Mutations in a minibinder against a Sphingomonas DUF6950 family protein

The starting design is a 63-residue minibinder that rests its first and third helices against a DUF6950 family protein from Sphingomonas. All structures and binding effects described here are computed predictions, and experiments might show otherwise.

Target sequence: MHDLERRAQAVRATLSHWQGKPFAYGAVDCVKVGAWHLRQMGHHLTLGLAKAGTYRSAKGAKRALTKAGHDSVAAALLAGGLEQIPLAMALPGDLVLAEGSHGLESVGILIGNGAIAGFHEDAPDAGLQVIRLNSFAPVEAWRA

Starting design: MSEEEYEAKLLKFLNNGEKEKIKETYKKIKKSSLSKESKERLLKVVKEMGSIIGIDIEELIKN

This is the structural model for those sequences.
Amino acid sequence: MHDLERRAQAVRATLSHWQGKPFAYGAVDCVKVGAWHLRQMGHHLTLGLAKAGTYRSAKGAKRALTKAGHDSVAAALLAGGLEQIPLAMALPGDLVLAEGSHGLESVGILIGNGAIAGFHEDAPDAGLQVIRLNSFAPVEAWRA
Amino acid sequence: MSEEEYEAKLLKFLNNGEKEKIKETYKKIKKSSLSKESKERLLKVVKEMGSIIGIDIEELIKN
């Protein structure tokens, strides 16, 4: 599959699957969405959360990552074989990370044209949404 | 220019919202020596990606 087609199909699948699903740590959260999206991009990884048990908070999600052997989402991506890239080199379908609460990075999916798929704190019941790049404020990107 | 090179350019321009460069590249693909199948695939996916990112490719290329 050509790279443009792979990226377009994965972004559409991720938006279609996760929009409208209320945010809930351990079920519908940015790390689980990110891992699901990476599988659509052709990666076979779970970011270590598949066997971490249940969690219901950002602190719980952080502990689950630590239990899986990772100090951060970025560490989990590295261990999963992904390459960190400059933000300016990110393309639609790549992951972007922002500072989040309680030491857990927020995960977004770059859509392009100044947009990211992510969760909005003010509308958790809306599920995955299209958010402006500037509002998400990413600090790093990962090549998917 | 190869199909892969056109893809790389389109991804960059779509990501940056560079509408005039998208339009220019679209027209170059149509006039290129690529196979009919390669052209059809590229132009279809450009429209699909445009729809995802909020750029109406059909309207953009209308002249």

The site comprises the target's N-terminal helix, its loop around P92, and a strand leading into N113. On binder helix 1, E3, E7, L10 and L11 cover the target's N-terminal end, while N15 reaches target A90, P92 and N113. On helix 3, V45, M49, I52 and I53 supply nonpolar packing, R41 hydrogen-bonds to target H2, and E48 forms a salt bridge with target R12.

Round 1. The L11R variant shows poorer predicted binding. On helix 1, leucine lies against target D3, L4, R7 and P92, whereas arginine meets only M89. The binder shifts, gaining backbone hydrogen bonds to target N113 and G114 but pulling its E7 and L10 off target L4. A positive charge probably fits badly beside target R7. The starting design remains the baseline.

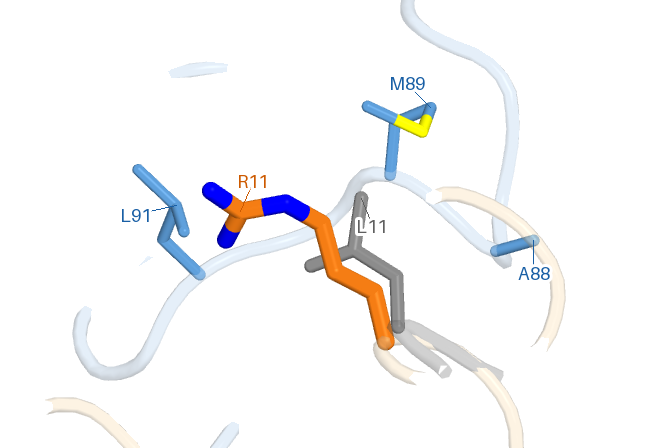
L11R near target A88, M89 and L91, with the old binder laid onto the new pose (old side chain gray, new orange, target residues blue). Only one of the repeated predictions is pictured each time, with dashes for its possible hydrogen bonds; some don't hold up in repeat predictions, and the text doesn't count them.

Round 2. In the G54Q variant, the modelled association with the target is about as strong as in the baseline. Glycine and glutamine alike only graze target N113 from the loop after helix 3, so the added amide appears to find no partner. The mutation is not kept.

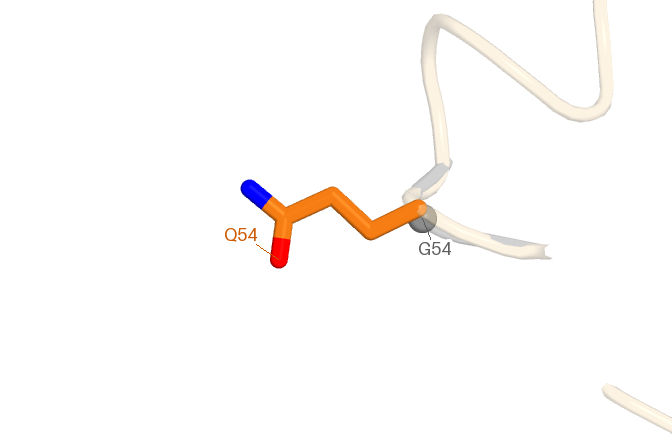
G54Q, with no target residue near enough to be drawn.

Round 3. With L14V, binding drops sharply, per the model. This helix 1 leucine only brushes target L4, G112 and N113, yet the valine variant cannot be placed reliably. Shorter and β-branched, valine may disturb the helix or its packing. Leucine stays.

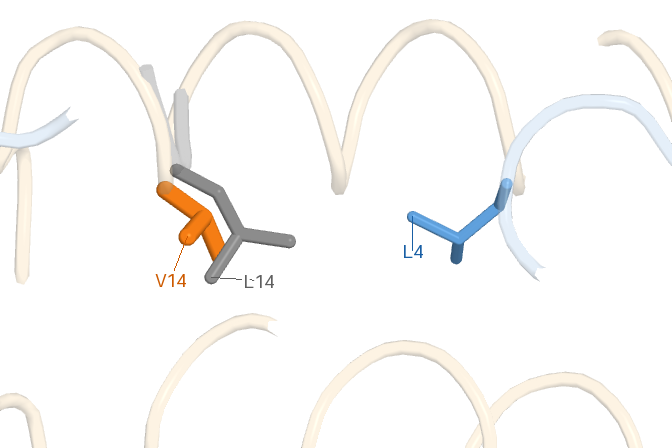
L14V near target L4, with the variant laid onto the earlier pose.

Round 4. Carrying N15Q, the design is predicted to bind more strongly than the baseline. Asparagine, on helix 1, hydrogen-bonds to the backbone of target A90 and touches P92. Glutamine gives up that bond but lies along target A90, L91, P92 and L110, plausibly helped by its extra methylene. Its backbone hydrogen bond to target N113 persists, and binder L14 gains one too. This variant becomes the baseline.

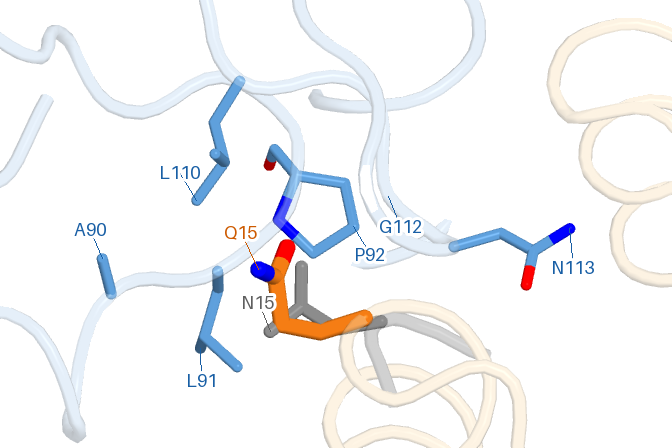
N15Q among target A90, L91, P92, L110, G112 and N113.

Round 5. The M49L variant is expected to bind the target about as well as the baseline. From helix 3, both side chains rest on target A8 and P92, consistent with an even exchange of similarly sized hydrophobic groups. Methionine is retained.

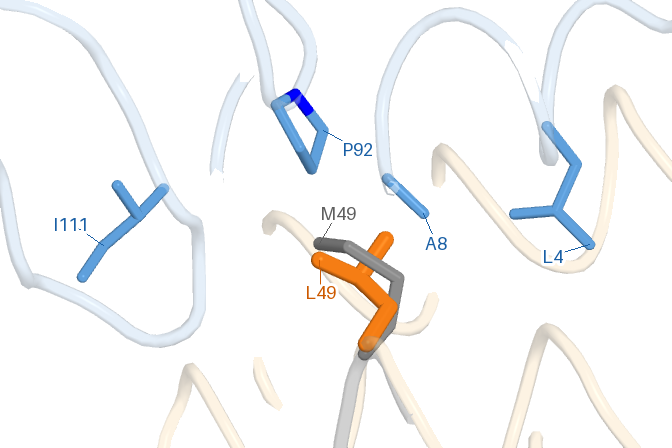
M49L with target L4, A8, P92 and I111.

Round 6. The binder is changed by I53A, and computed binding improves. Isoleucine, at the end of helix 3, contacts target I111, G112 and N113. Alanine stops packing against N113 but keeps the other contacts and the backbone hydrogen bond to it. Binder M49 now also reaches target V11 and I111, suggesting that less bulk lets the helix settle closer. I53A joins the baseline.

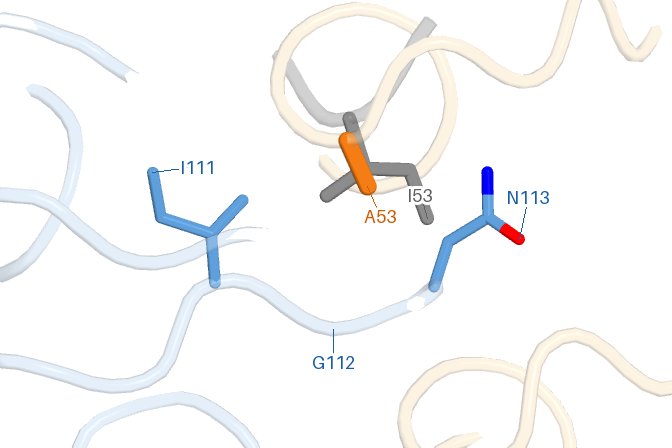
I53A beside target I111, G112 and N113.

Round 7. The A53P variant shows far poorer predicted binding. Alanine's contacts with target I111 and G112 give way to no dependable bound arrangement. Proline lacks an amide hydrogen and constrains the backbone, so it probably distorts the turn that hydrogen-bonds to target N113. Alanine stays.

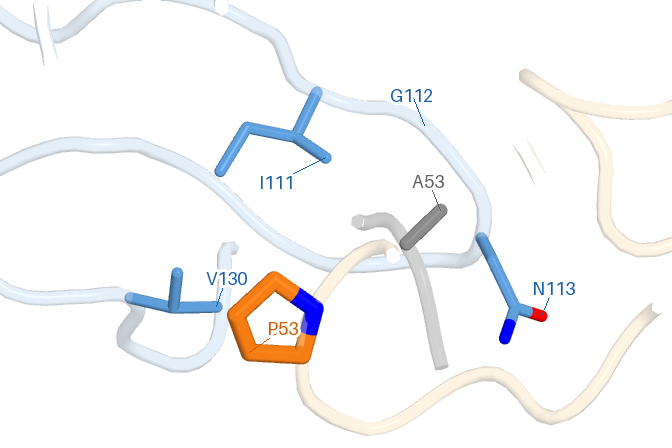
A53P laid onto the earlier pose, with target I111, G112, N113 and V130.

Round 8. In the I52V variant, the modelled association is weaker than in the baseline. Isoleucine on helix 3 spans target V11, R12 and I111, while valine, one carbon smaller, reaches only I111. Binder M49 also loses target V11 and I111. The longer side chain seems necessary to bridge the target's helix and strand, and it is retained.

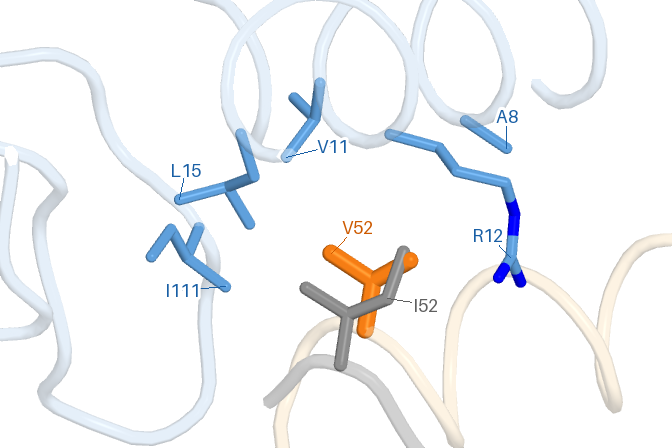
I52V with target A8, V11, R12, L15 and I111.

Round 9. With L14E, predicted binding falls steeply. The baseline joins the backbones of binder L14 and target N113, but the variant has no well-defined placement. Burying a carboxylate in these largely nonpolar surroundings is likely costly. The baseline is unchanged.

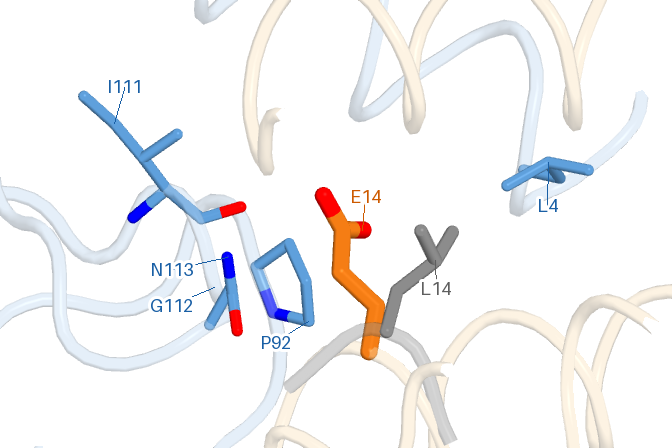
L14E laid onto the earlier pose, near target L4, P92, I111, G112 and N113.

Round 10. Carrying A53F, the design is expected to be a much weaker binder than the baseline. Alanine fits against target I111 and G112, whereas phenylalanine yields no convincing complex. Together with the gain from trimming isoleucine, this suggests too little room for a ring. The mutation is discarded.

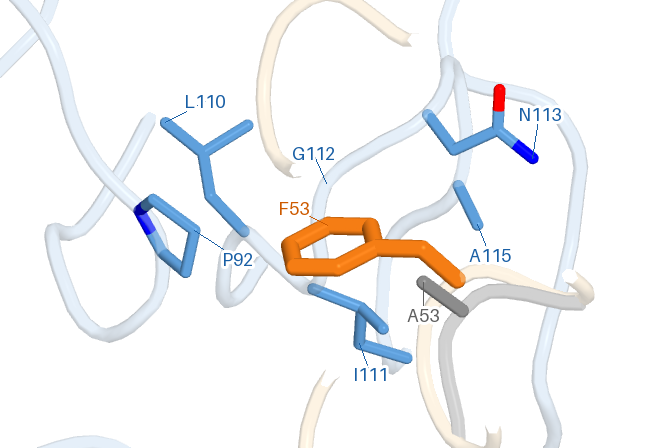
A53F laid onto the earlier pose, near target P92, L110 to N113, and A115.

Round 11. The Q15F variant binds the target far worse in the model. Glutamine follows target A90, L91 and P92, but the ring lies against L4, A8, P92, I111 and G112 as the binder shifts. The backbone bond to target N113 survives. However, binder E3 loses target H2, and binder E7 leaves target H2 and L4 for the like-charged E5. The ring may gain its hydrophobic site at the cost of misaligning helix 1. Glutamine stays.

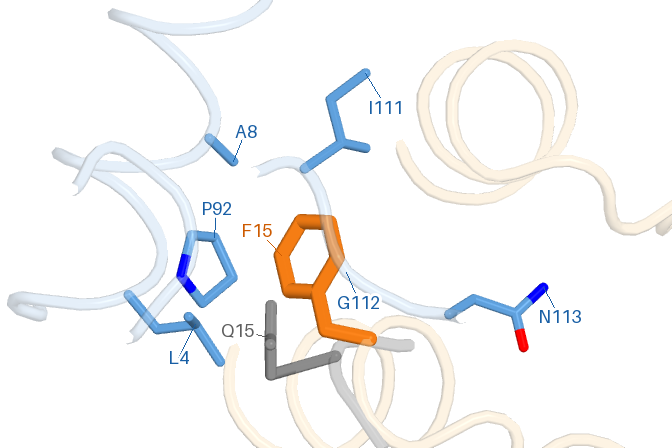
Q15F with target L4, A8, P92 and I111 to N113, the old binder laid onto the new pose.

Round 12. The binder is changed by L14H, and a large predicted impairment follows. Leucine's backbone bonds to target N113, whereas with histidine the binder's position is uncertain. A flat, polar ring probably cannot reproduce leucine's packing. The baseline stands.

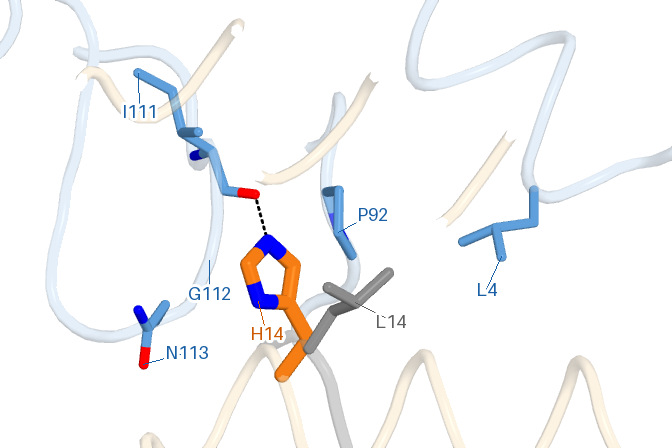
L14H with target L4, P92, I111, G112 and N113.

Round 13. The G54T variant shows much poorer computed binding. Like glycine, threonine only skims target N113, but binder M49 trades target V11 and I111 for R7. A β-branched residue may strain the turn after helix 3 and alter how that helix sits. Glycine is retained.

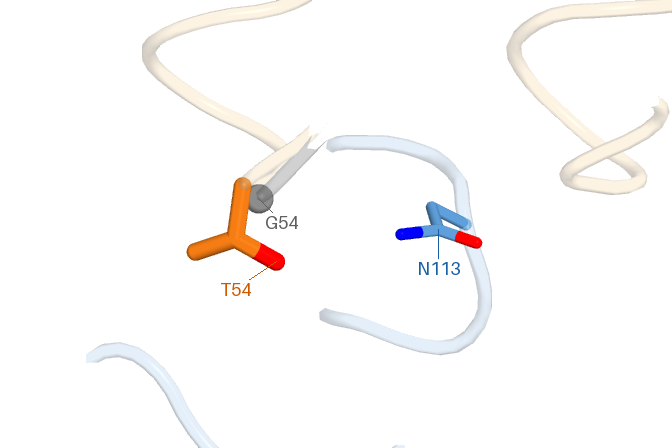
G54T beside target N113.

Round 14. In the L14W variant, the predicted association is far weaker than in the baseline. Tryptophan keeps the backbone bond to target N113, adds packing against P92 and G112, and hydrogen-bonds to the I111 backbone. Meanwhile, binder L11 loses target D3, and binder M49 loses target V11 and P92. The indole apparently makes its contacts at its neighbours' expense, and it is not kept.

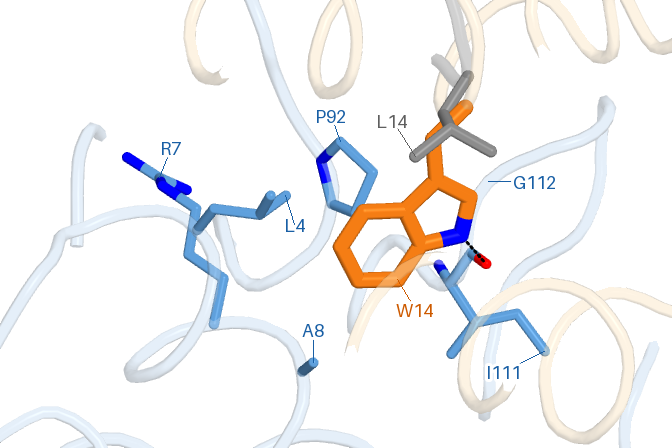
L14W among target L4, R7, A8, P92, I111 and G112.

Round 15. With E4Q, binding holds roughly steady, per the model. The helix 1 glutamate has only a glancing contact with target H2, and glutamine has no persistent one, so this peripheral charge seems to matter little. The baseline keeps glutamate.

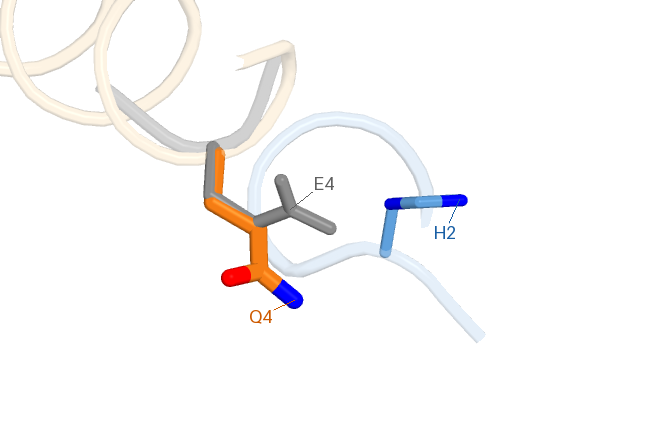
E4Q near target H2.

Round 16. Carrying G54L, the design is predicted to bind more weakly than the baseline. Either residue makes only marginal contact with target N113, so the contacts do not explain the loss. Glycine stays.

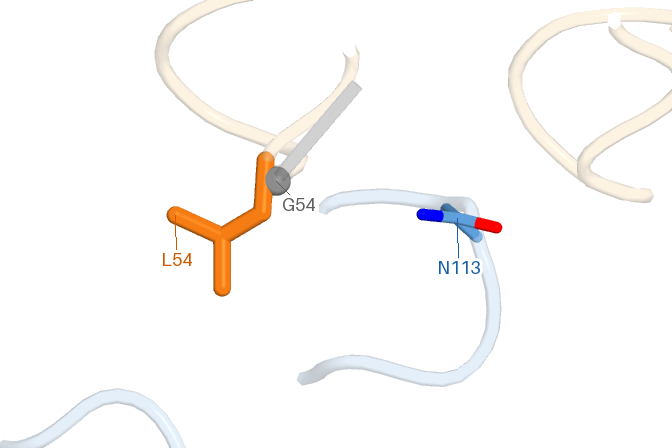
G54L beside target N113.

Round 17. The L11I variant is computed to bind the target far worse. Isoleucine keeps target L4, R7 and L91 but loses D3 and P92. Binder E7 gains contacts with target D3 and L4, while binder E3 loses target H2 and binder M49 exchanges target I111 for R7. Since the two side chains are isomers, shape is the likely cause. Leucine is retained.

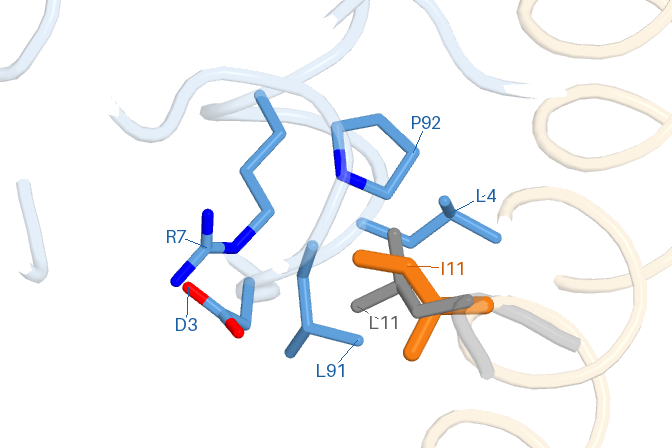
L11I with target D3, L4, R7, L91 and P92.

Round 18. The binder is changed by M49L, now alongside Q15 and A53, and predicted binding is enhanced. Leucine keeps target A8 and P92 without methionine's reach to V11 and I111, and binder E3 loses target H2, so the contacts do not account for the gain. The same mutation is neutral in round 5, before I53A, which suggests that the less flexible leucine helps once position 53 is small. M49L joins the baseline.

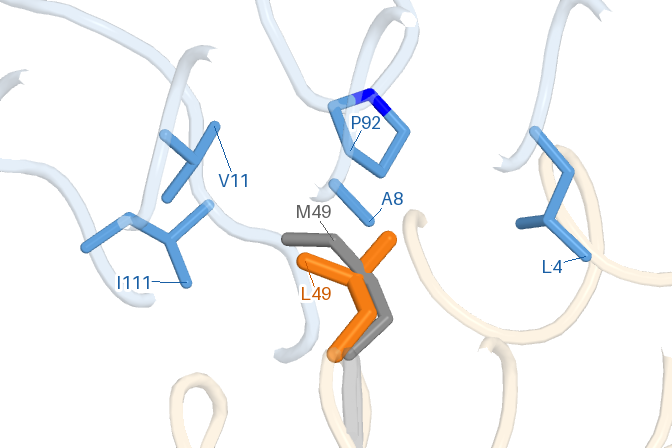
M49L with target L4, A8, V11, P92 and I111.

The best design is N15Q+M49L+I53A. It is predicted to bind far better than the starting design, and its interface is modelled with confidence.

Final design: MSEEEYEAKLLKFLQNGEKEKIKETYKKIKKSSLSKESKERLLKVVKELGSIAGIDIEELIKN

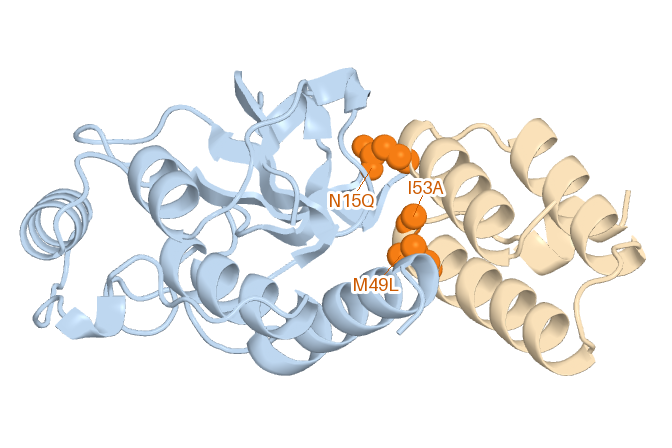
The final complex, with the target pale blue, the binder pale orange and the side chains of N15Q+M49L+I53A as orange spheres.

On binder helix 1, the predictions favor leucine at 11, bridging the target's N-terminal helix and P92 loop, leucine at 14, and glutamine at 15 along target A90 to P92. On helix 3 they favor isoleucine at 52, spanning target V11, R12 and I111, and a small alanine at 53 paired with leucine at 49. The backbones of binder residues 14, 15 and 53 all hydrogen-bond to target N113. Binder E7, R41, V45, E48 and I55 complete the interface, although no round tests them.

The predictions disfavor charge or β-branching at 11 and 14, aromatic rings at 14, 15 and 53, a shorter side chain at 52, and proline at 53. At 54 they prefer glycine to threonine or leucine, with glutamine neutral on the starting design. Overall, they favor side chains that let both helices sit against the target together over those that simply add contacts.